Side-chain substitutions in a minibinder against a Weeksellaceae DUF3168 protein

The starting design is a 73-residue minibinder that rests two helices against strands and nearby loops of its target, a DUF3168 domain-containing protein from Weeksellaceae. All structures and binding effects described here are computed, not measured.

Target sequence: MITTFELKTIVYNIVKSSNIKSIINGDVFIDNRLFDSKKSDIVIGSLQVENTVLQPSVVLINIYAPDIQSGTSYLPDSALLNNATKLLIPLVKEIYIEAKKTNLEIEYQRDYKVDGKNEHVSVIRLQTRTINN

Starting binder: SRPFPDRILRAFNFLPRHDPAGLARLEKLLEDFLQAQAAGDAGSRRGARRAARLRRRLERTLDAVEPEMRRHE

Backbone model:
Amino acid sequence: MITTFELKTIVYNIVKSSNIKSIINGDVFIDNRLFDSKKSDIVIGSLQVENTVLQPSVVLINIYAPDIQSGTSYLPDSALLNNATKLLIPLVKEIYIEAKKTNLEIEYQRDYKVDGKNEHVSVIRLQTRTINN
Amino acid sequence: SRPFPDRILRAFNFLPRHDPAGLARLEKLLEDFLQAQAAGDAGSRRGARRAARLRRRLERTLDAVEPEMRRHE
């Protein structure tokens, strides 16, 4: 039976072993960034794991980037967010992990502004399924 | 060719949108297979024979679904 932390660790390891640090100036974290980070960071999160025969779940790759100031306006750092997303997509588009009998694939992507901060997030949402034996 | 567990998981990714009744049948078949396999692993010869039959049914089911999956790639 797979756990939420095992699923997050699988995705964490994929992202951490990539060239993502050539794009972001922060780091890759499970669940929480460092307090009050002003850096671009990646946060791996999860939703619940159902304990049926297939254990469906969701893993979220959250790419945080501080906004760029343009005069009096704050704009998304589109180049950073796009470049990070394009680097990660082929690594997580669709993959099978034999050791855990787990498949993951991209379900969808979305972007949003972080409420109360001059920061935007790009999210890659992964659907996971694990054969529960 | 893909490992057997990967073939199953890919079918479960495809079927909800394309054949929900087929999904339910595949889920039941997988559940029965895993139970039979567990019994076989614990030493039941009947369990092992049942697991072999259910594995063949799973493989036939996957063989039927995978051409349709390829048409949607």
């Amino acid at each position: 039976m797979i756990t939420t932390f095992e699923l997050k660790t699988i995705v964490y390891n994929i992202v951490k072993s990539s060239n993502i640090k050539s794009i972001i100036n922060g780091d890759v974290f499970i669940d929480n960034r460092l307090f009050d980070s002003k850096k671009s960071d990646i946060v791996i999160g999860s939703l619940q794991v159902e304990n049926t025969v297939l254990q469906p779940s969701v893993v979220l790759i959250n790419i945080y980037a501080p906004d760029i100031q343009s005069g009096t306006s704050y704009l998304p750092d589109s180049a950073l967010l796009n470049n990070a997303t394009k680097l990660l997509i082929p690594l997580v588009k669709e993959i099978y992990i034999e050791a855990k009998k787990t498949n993951l694939e991209i379900e969808y992507q979305r972007d949003y502004k972080v409420d109360g901060k001059n920061e935007h997030v790009s999210v890659i949402r992964l659907q996971t399924r694990t054969i529960n034996n | 060719s893909r490992p057997f567990p990967d073939r199953i998981l890919r079918a479960f990714n495809f079927l909800p949108r394309h054949d929900p009744a087929g999904l339910a049948r595949l889920e039941k078949l997988l559940e029965d297979f895993l139970q039979a396999q567990a019994a076989g692993d614990a030493g039941s010869r009947r369990g092992a024979r049942r697991a072999a039959r259910l594995r063949r049914r799973l493989e036939r089911t996957l063989d039927a679904v995978e051409p349709e999956m390829r048409r949607h790639e």

On the binder's first helix, Leu9 lies among target residues including Asn103, Arg129 and Ile131, while Arg10 forms a salt bridge with target Glu94. The second helix covers target Val53, Leu54 and Ile131. Each candidate is built from and compared with the current lead, initially this design.

The first candidate changes glutamate 27 to phenylalanine and glutamate 31 to methionine, and is predicted to bind more weakly. Both second-helix glutamates lie by target Val53, Glu31 only just reaching it. The variant cannot be placed reliably, so its contacts offer no explanation.

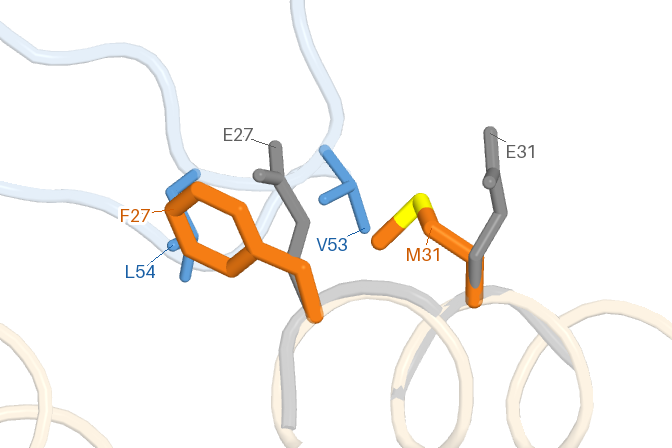
Glutamate 27 to phenylalanine and glutamate 31 to methionine, overlaid on the earlier pose by Val53 and Leu54, with old side chains gray, new ones orange and target residues blue. Dashes in these pictures mark polar contacts in a single prediction; the text counts only contacts that most of the models share.

With arginine 10 to valine and leucine 30 to arginine, the modelled interaction gets weaker. Valine cannot keep the salt bridge to target Glu94, and arginine puts a charge where leucine meets target Val53 and Leu54. Either could hurt, but the new pose is uncertain.

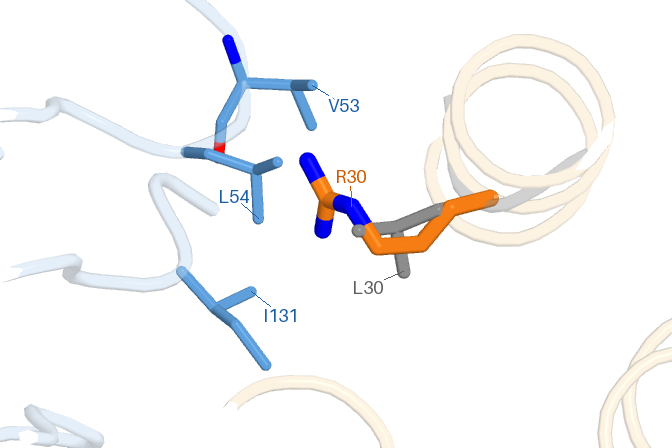
Leucine 30 to arginine, overlaid on the earlier pose by target Val53, Leu54 and Ile131.

Changing glutamate 27 to aspartate weakens the modelled interaction. The shorter side chain may fail to reach target Val53, though there is no dependable pose to check.

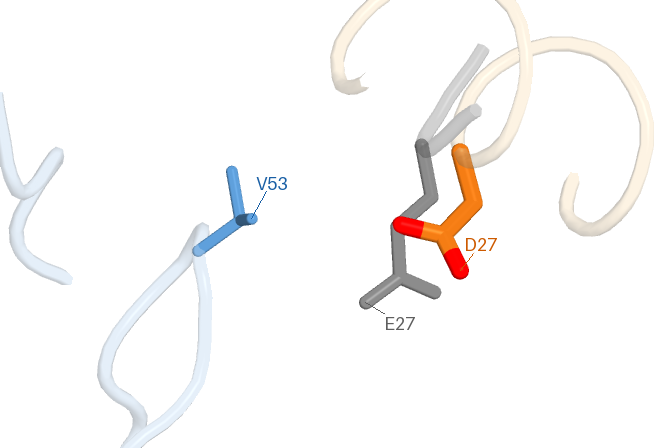
Glutamate 27 to aspartate, beside target Val53.

A candidate combining aspartate 6 to glutamine with phenylalanine 12 to alanine is predicted to bind far more tightly and becomes the current lead. On the first helix, Asp6 holds a negative charge near target Glu94, whereas neutral Gln6 hydrogen bonds to Glu94 and Asn103 and still touches Tyr96. Ala12 keeps the contact with target Leu54 and also meets Arg129, adding a backbone hydrogen bond to it. Less repulsion and less bulk may both help, but this candidate cannot separate them.

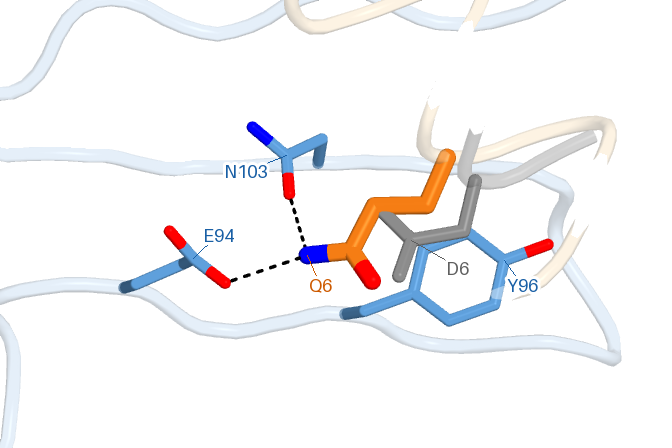
Aspartate 6 to glutamine, with target Glu94, Tyr96 and Asn103.

Taking glutamine 6 to phenylalanine makes the modelled interaction weaker. The ring rests against target Glu94, Tyr96 and Asn103 but cannot replace the amide's hydrogen bonds, which suggests that this polar spot needs more than filling.

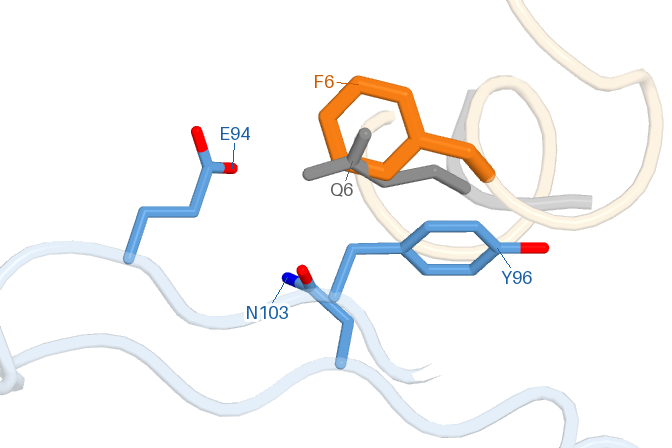
Glutamine 6 to phenylalanine, with target Glu94, Tyr96 and Asn103.

After the substitution of proline 16 to aspartate, the design is predicted to bind more tightly, and the change is kept. Pro16 only grazes target Arg129, while Asp16 forms a salt bridge with it, although binder Ala12 loses its backbone hydrogen bond there. The bridge need not be the cause: proline lacks the backbone hydrogen that helices use, so simply removing it may help the first helix.

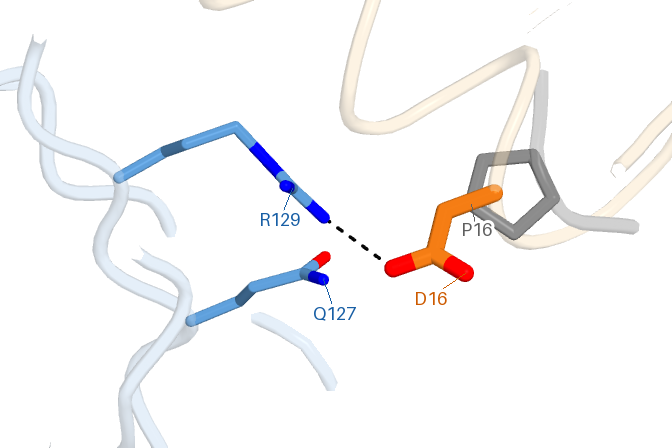
Proline 16 to aspartate, near target Gln127 and Arg129.

Next is leucine 30 to threonine, which strengthens the modelled interaction and is carried forward. From the second helix, Leu30 touches target Val53, Leu54 and Ile131. Thr30 touches only Leu54, while binder Leu34 now reaches Ile131. A smaller residue may let the helix settle better, but the contacts do not fully explain the gain.

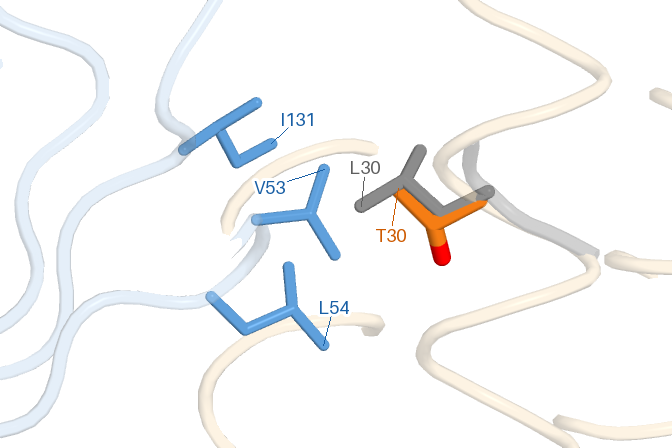
Leucine 30 to threonine, with target Val53, Leu54 and Ile131.

On this lead, glutamate 27 to aspartate gives a weaker modelled interaction. Glu27 lies against target Val53 and Leu54, while Asp27 scarcely reaches them or Thr52. The charge is the same, so glutamate's extra methylene probably supplies useful reach.

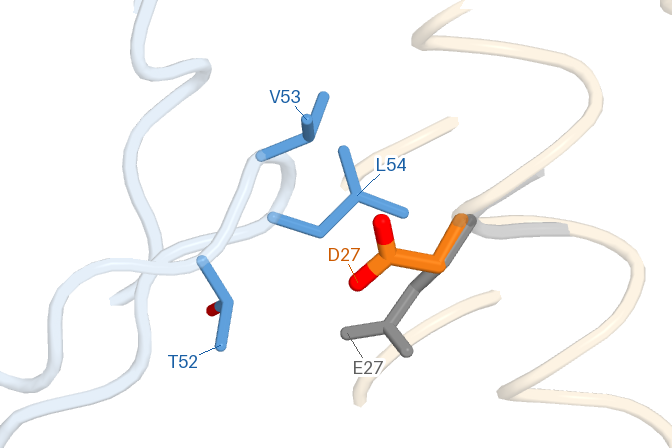
Glutamate 27 to aspartate, by target Thr52, Val53 and Leu54.

When the substitution is alanine 12 to phenylalanine, the design is predicted to bind far more weakly. The ring adds target Leu54 to alanine's contact with Arg129, but binder Pro5, Leu26 and Glu27 lose their respective contacts with target Tyr96, Leu54 and Val53. Bulk here seems to disturb the seating of both helices.

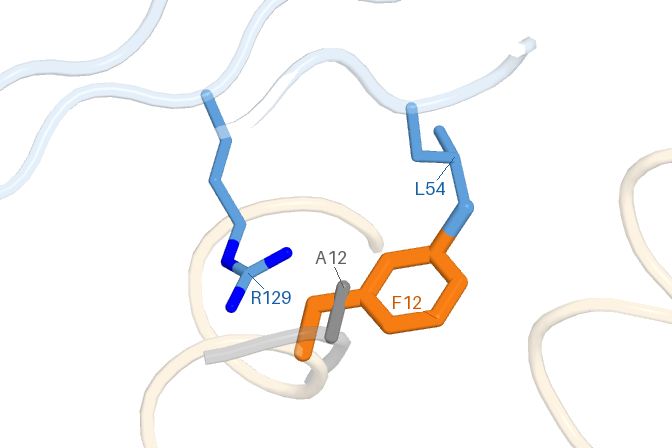
Alanine 12 to phenylalanine, with target Leu54 and Arg129.

Changing proline 5 to methionine weakens the modelled interaction. Early in the first helix, Pro5 sits against target Tyr96 and Lys101, and Met5 trades these for Ile131. Proline rings often stack well on aromatic ones, a fit that flexible methionine may not reproduce.

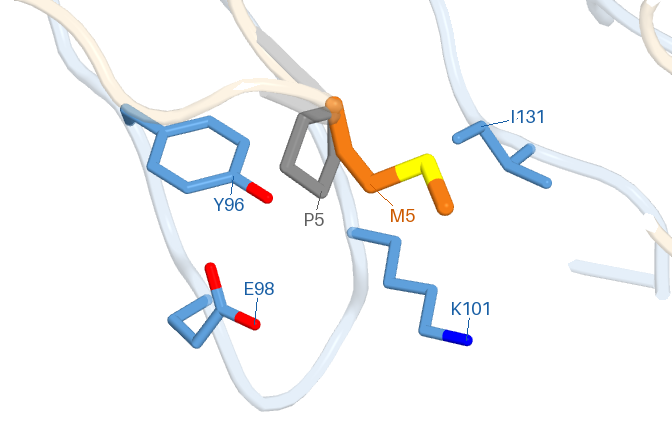
Proline 5 to methionine, among target Tyr96, Glu98, Lys101 and Ile131.

Pairing arginine 10 to lysine with aspartate 16 to alanine leaves predicted binding about the same, so the current lead stays. Lys10 preserves arginine's salt bridges to target Glu94 and Glu105. Ala16 gives up the bridge to target Arg129, suggesting that the earlier gain at this position owes more to removing proline than to adding charge.

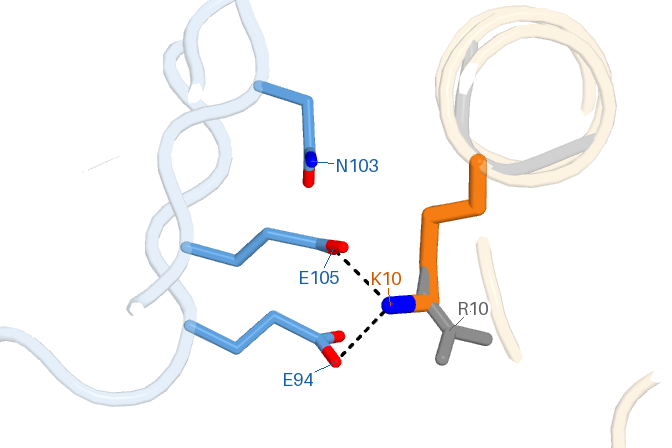
Arginine 10 to lysine, with target Glu94, Asn103 and Glu105.

The candidate with proline 3 to tyrosine and leucine 23 to aspartate is predicted to bind much more weakly. In the binder's opening loop, Pro3 rests on target Tyr96, but Tyr3 finds no lasting partner. On the second helix, Asp23 forms a salt bridge with target Arg129, which Leu23 only brushes. Meanwhile binder Arg2 loses its bridge to target Glu94, and Gln6 loses its hydrogen bonds. These losses may outweigh the new bridge, though neither substitution can be blamed alone.

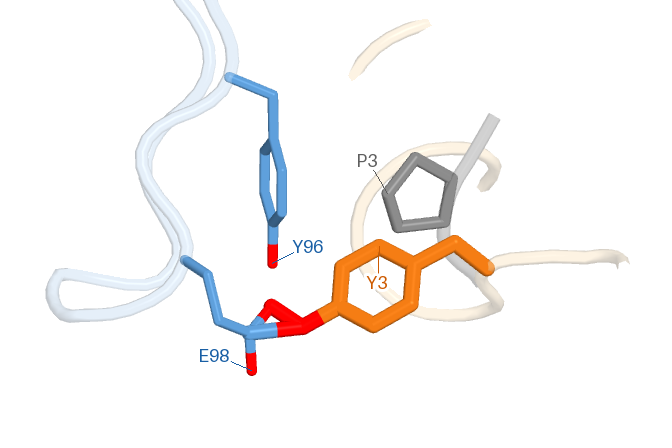
Proline 3 to tyrosine, near target Tyr96 and Glu98.

Going from isoleucine 8 to leucine makes little difference to predicted binding and is not kept. Both isomers contact target Leu54 from the first helix, so their branching appears unimportant.

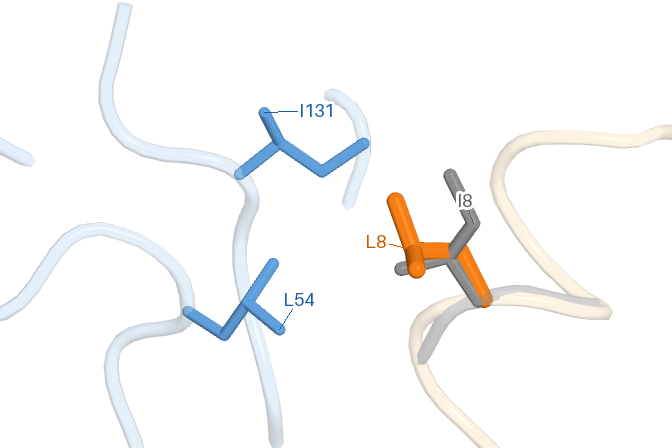
Isoleucine 8 to leucine, with target Leu54 and Ile131.

With aspartate 16 to glutamate, the modelled interaction is essentially unchanged, and Asp16 remains. Either acid pairs with target Arg129, consistent with a tolerant position.

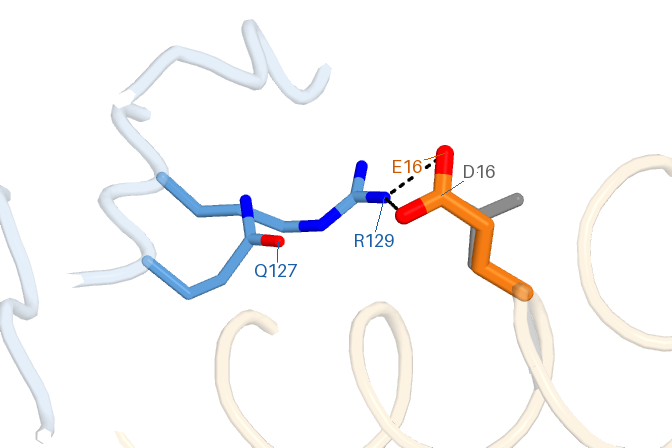
Aspartate 16 to glutamate, near target Gln127 and Arg129.

Changing alanine 12 to glutamine makes the modelled interaction much weaker. Gln12 still touches target Arg129, and new salt bridges appear elsewhere, but binder Ile8 and Leu26 come off target Leu54, and Pro5 comes off Tyr96. Since polar glutamine and nonpolar phenylalanine both fare badly, size is the likely problem.

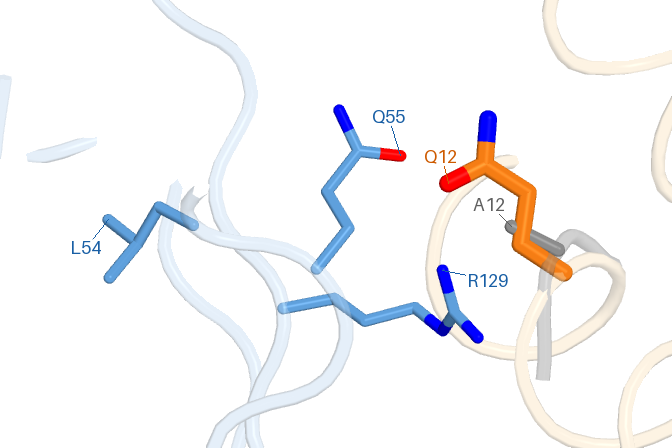
Alanine 12 to glutamine, with target Leu54, Gln55 and Arg129.

On its own, arginine 10 to lysine leaves predicted binding level with the current lead, which keeps Arg10. Both residues bridge to target Glu94 and Glu105, so a long, positive side chain seems sufficient.

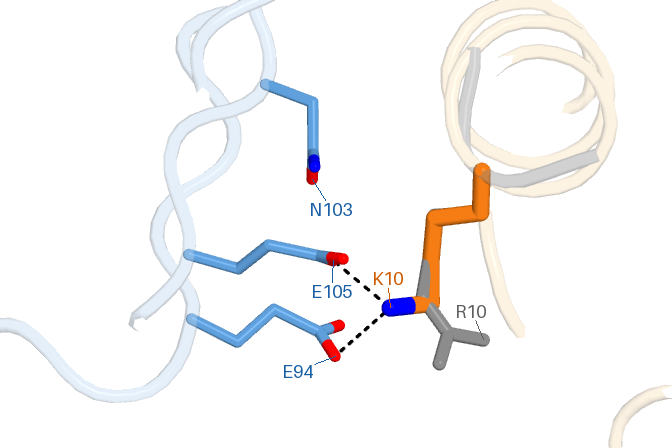
Arginine 10 to lysine, beside target Glu94, Asn103 and Glu105.

Together, arginine 2 to proline and leucine 9 to phenylalanine give a candidate predicted to bind far more weakly. Pro2 cannot keep the loop's salt bridge to target Glu94. Compared with leucine, Phe9 leaves target Thr102 and spreads onto Leu54, Tyr96 and Lys101, while binder Pro5, Gln6 and Arg10 each lose some packing. The lost charge, crowding by the ring, or both could be responsible.

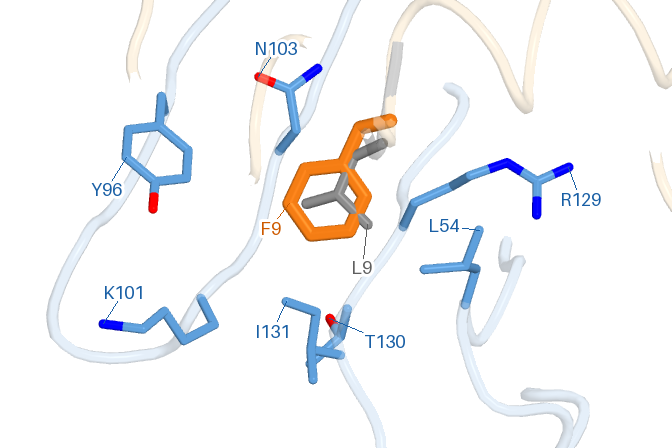
Leucine 9 to phenylalanine, among target Leu54, Tyr96, Lys101, Asn103, Arg129, Thr130 and Ile131.

For glutamine 6 to proline, the modelled interaction gets much weaker. Pro6 retains contact with target Tyr96 but not the hydrogen bonds to Glu94 and Asn103. Nearby binder residues Arg2, Pro3 and Pro5 also lose contacts, so proline may distort the start of the helix as well.

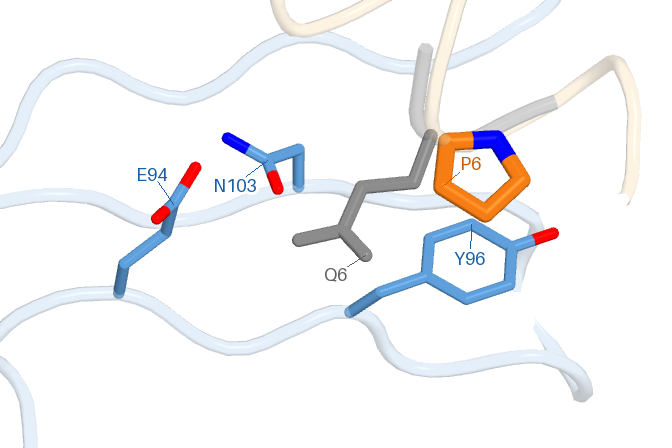
Glutamine 6 to proline, with target Glu94, Tyr96 and Asn103.

A candidate changing glutamate 31 to aspartate is predicted to bind about as tightly as the current lead and is not adopted. Either acid touches target Val53 from the second helix, so length seems to matter little here.

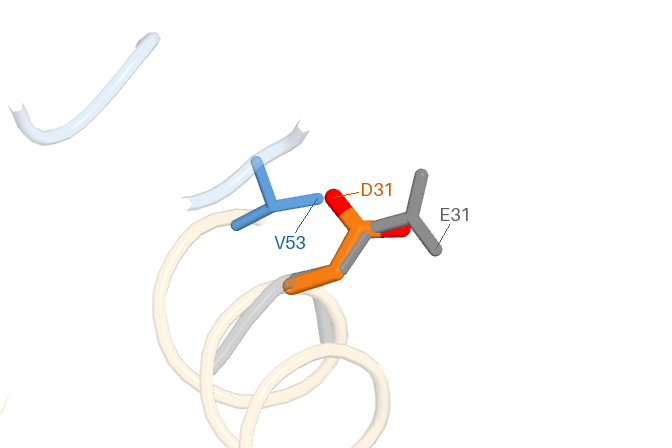
Glutamate 31 to aspartate, beside target Val53.

The best design overall carries aspartate 6 to glutamine, phenylalanine 12 to alanine, proline 16 to aspartate and leucine 30 to threonine. It is predicted to bind far more tightly than the start, with a confidently modelled interface.

Final binder: SRPFPQRILRAANFLDRHDPAGLARLEKLTEDFLQAQAAGDAGSRRGARRAARLRRRLERTLDAVEPEMRRHE

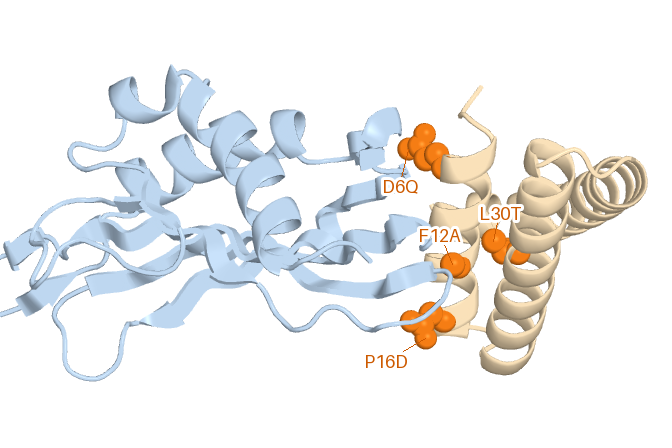
The final complex, with the target pale blue, the binder pale orange and side chains that differ from the start as orange spheres.

Against this target, the predictions favor a first helix with glutamine at position 6 to hydrogen bond with target Glu94 and Asn103, arginine or lysine at 10 for Glu94 and Glu105, and a small residue such as alanine at 12, beside Arg129. Binder Pro5 suits target Tyr96, while position 16 accepts aspartate, glutamate or alanine in place of proline. The best design also keeps Arg2, Pro3, the central Leu9 and the hydrogen-bonding Asn13, though none is tested alone. On the second helix, the predictions favor glutamate's reach at 27 and threonine over leucine at 30, facing the target's Val53 and Leu54 patch.

The things to avoid, by these predictions, are bulk at binder position 12, a shortened side chain at 27, and residues at 6 that give up glutamine's hydrogen bonds. An extra salt bridge or a broader local contact does not seem to pay when the surrounding interface loosens.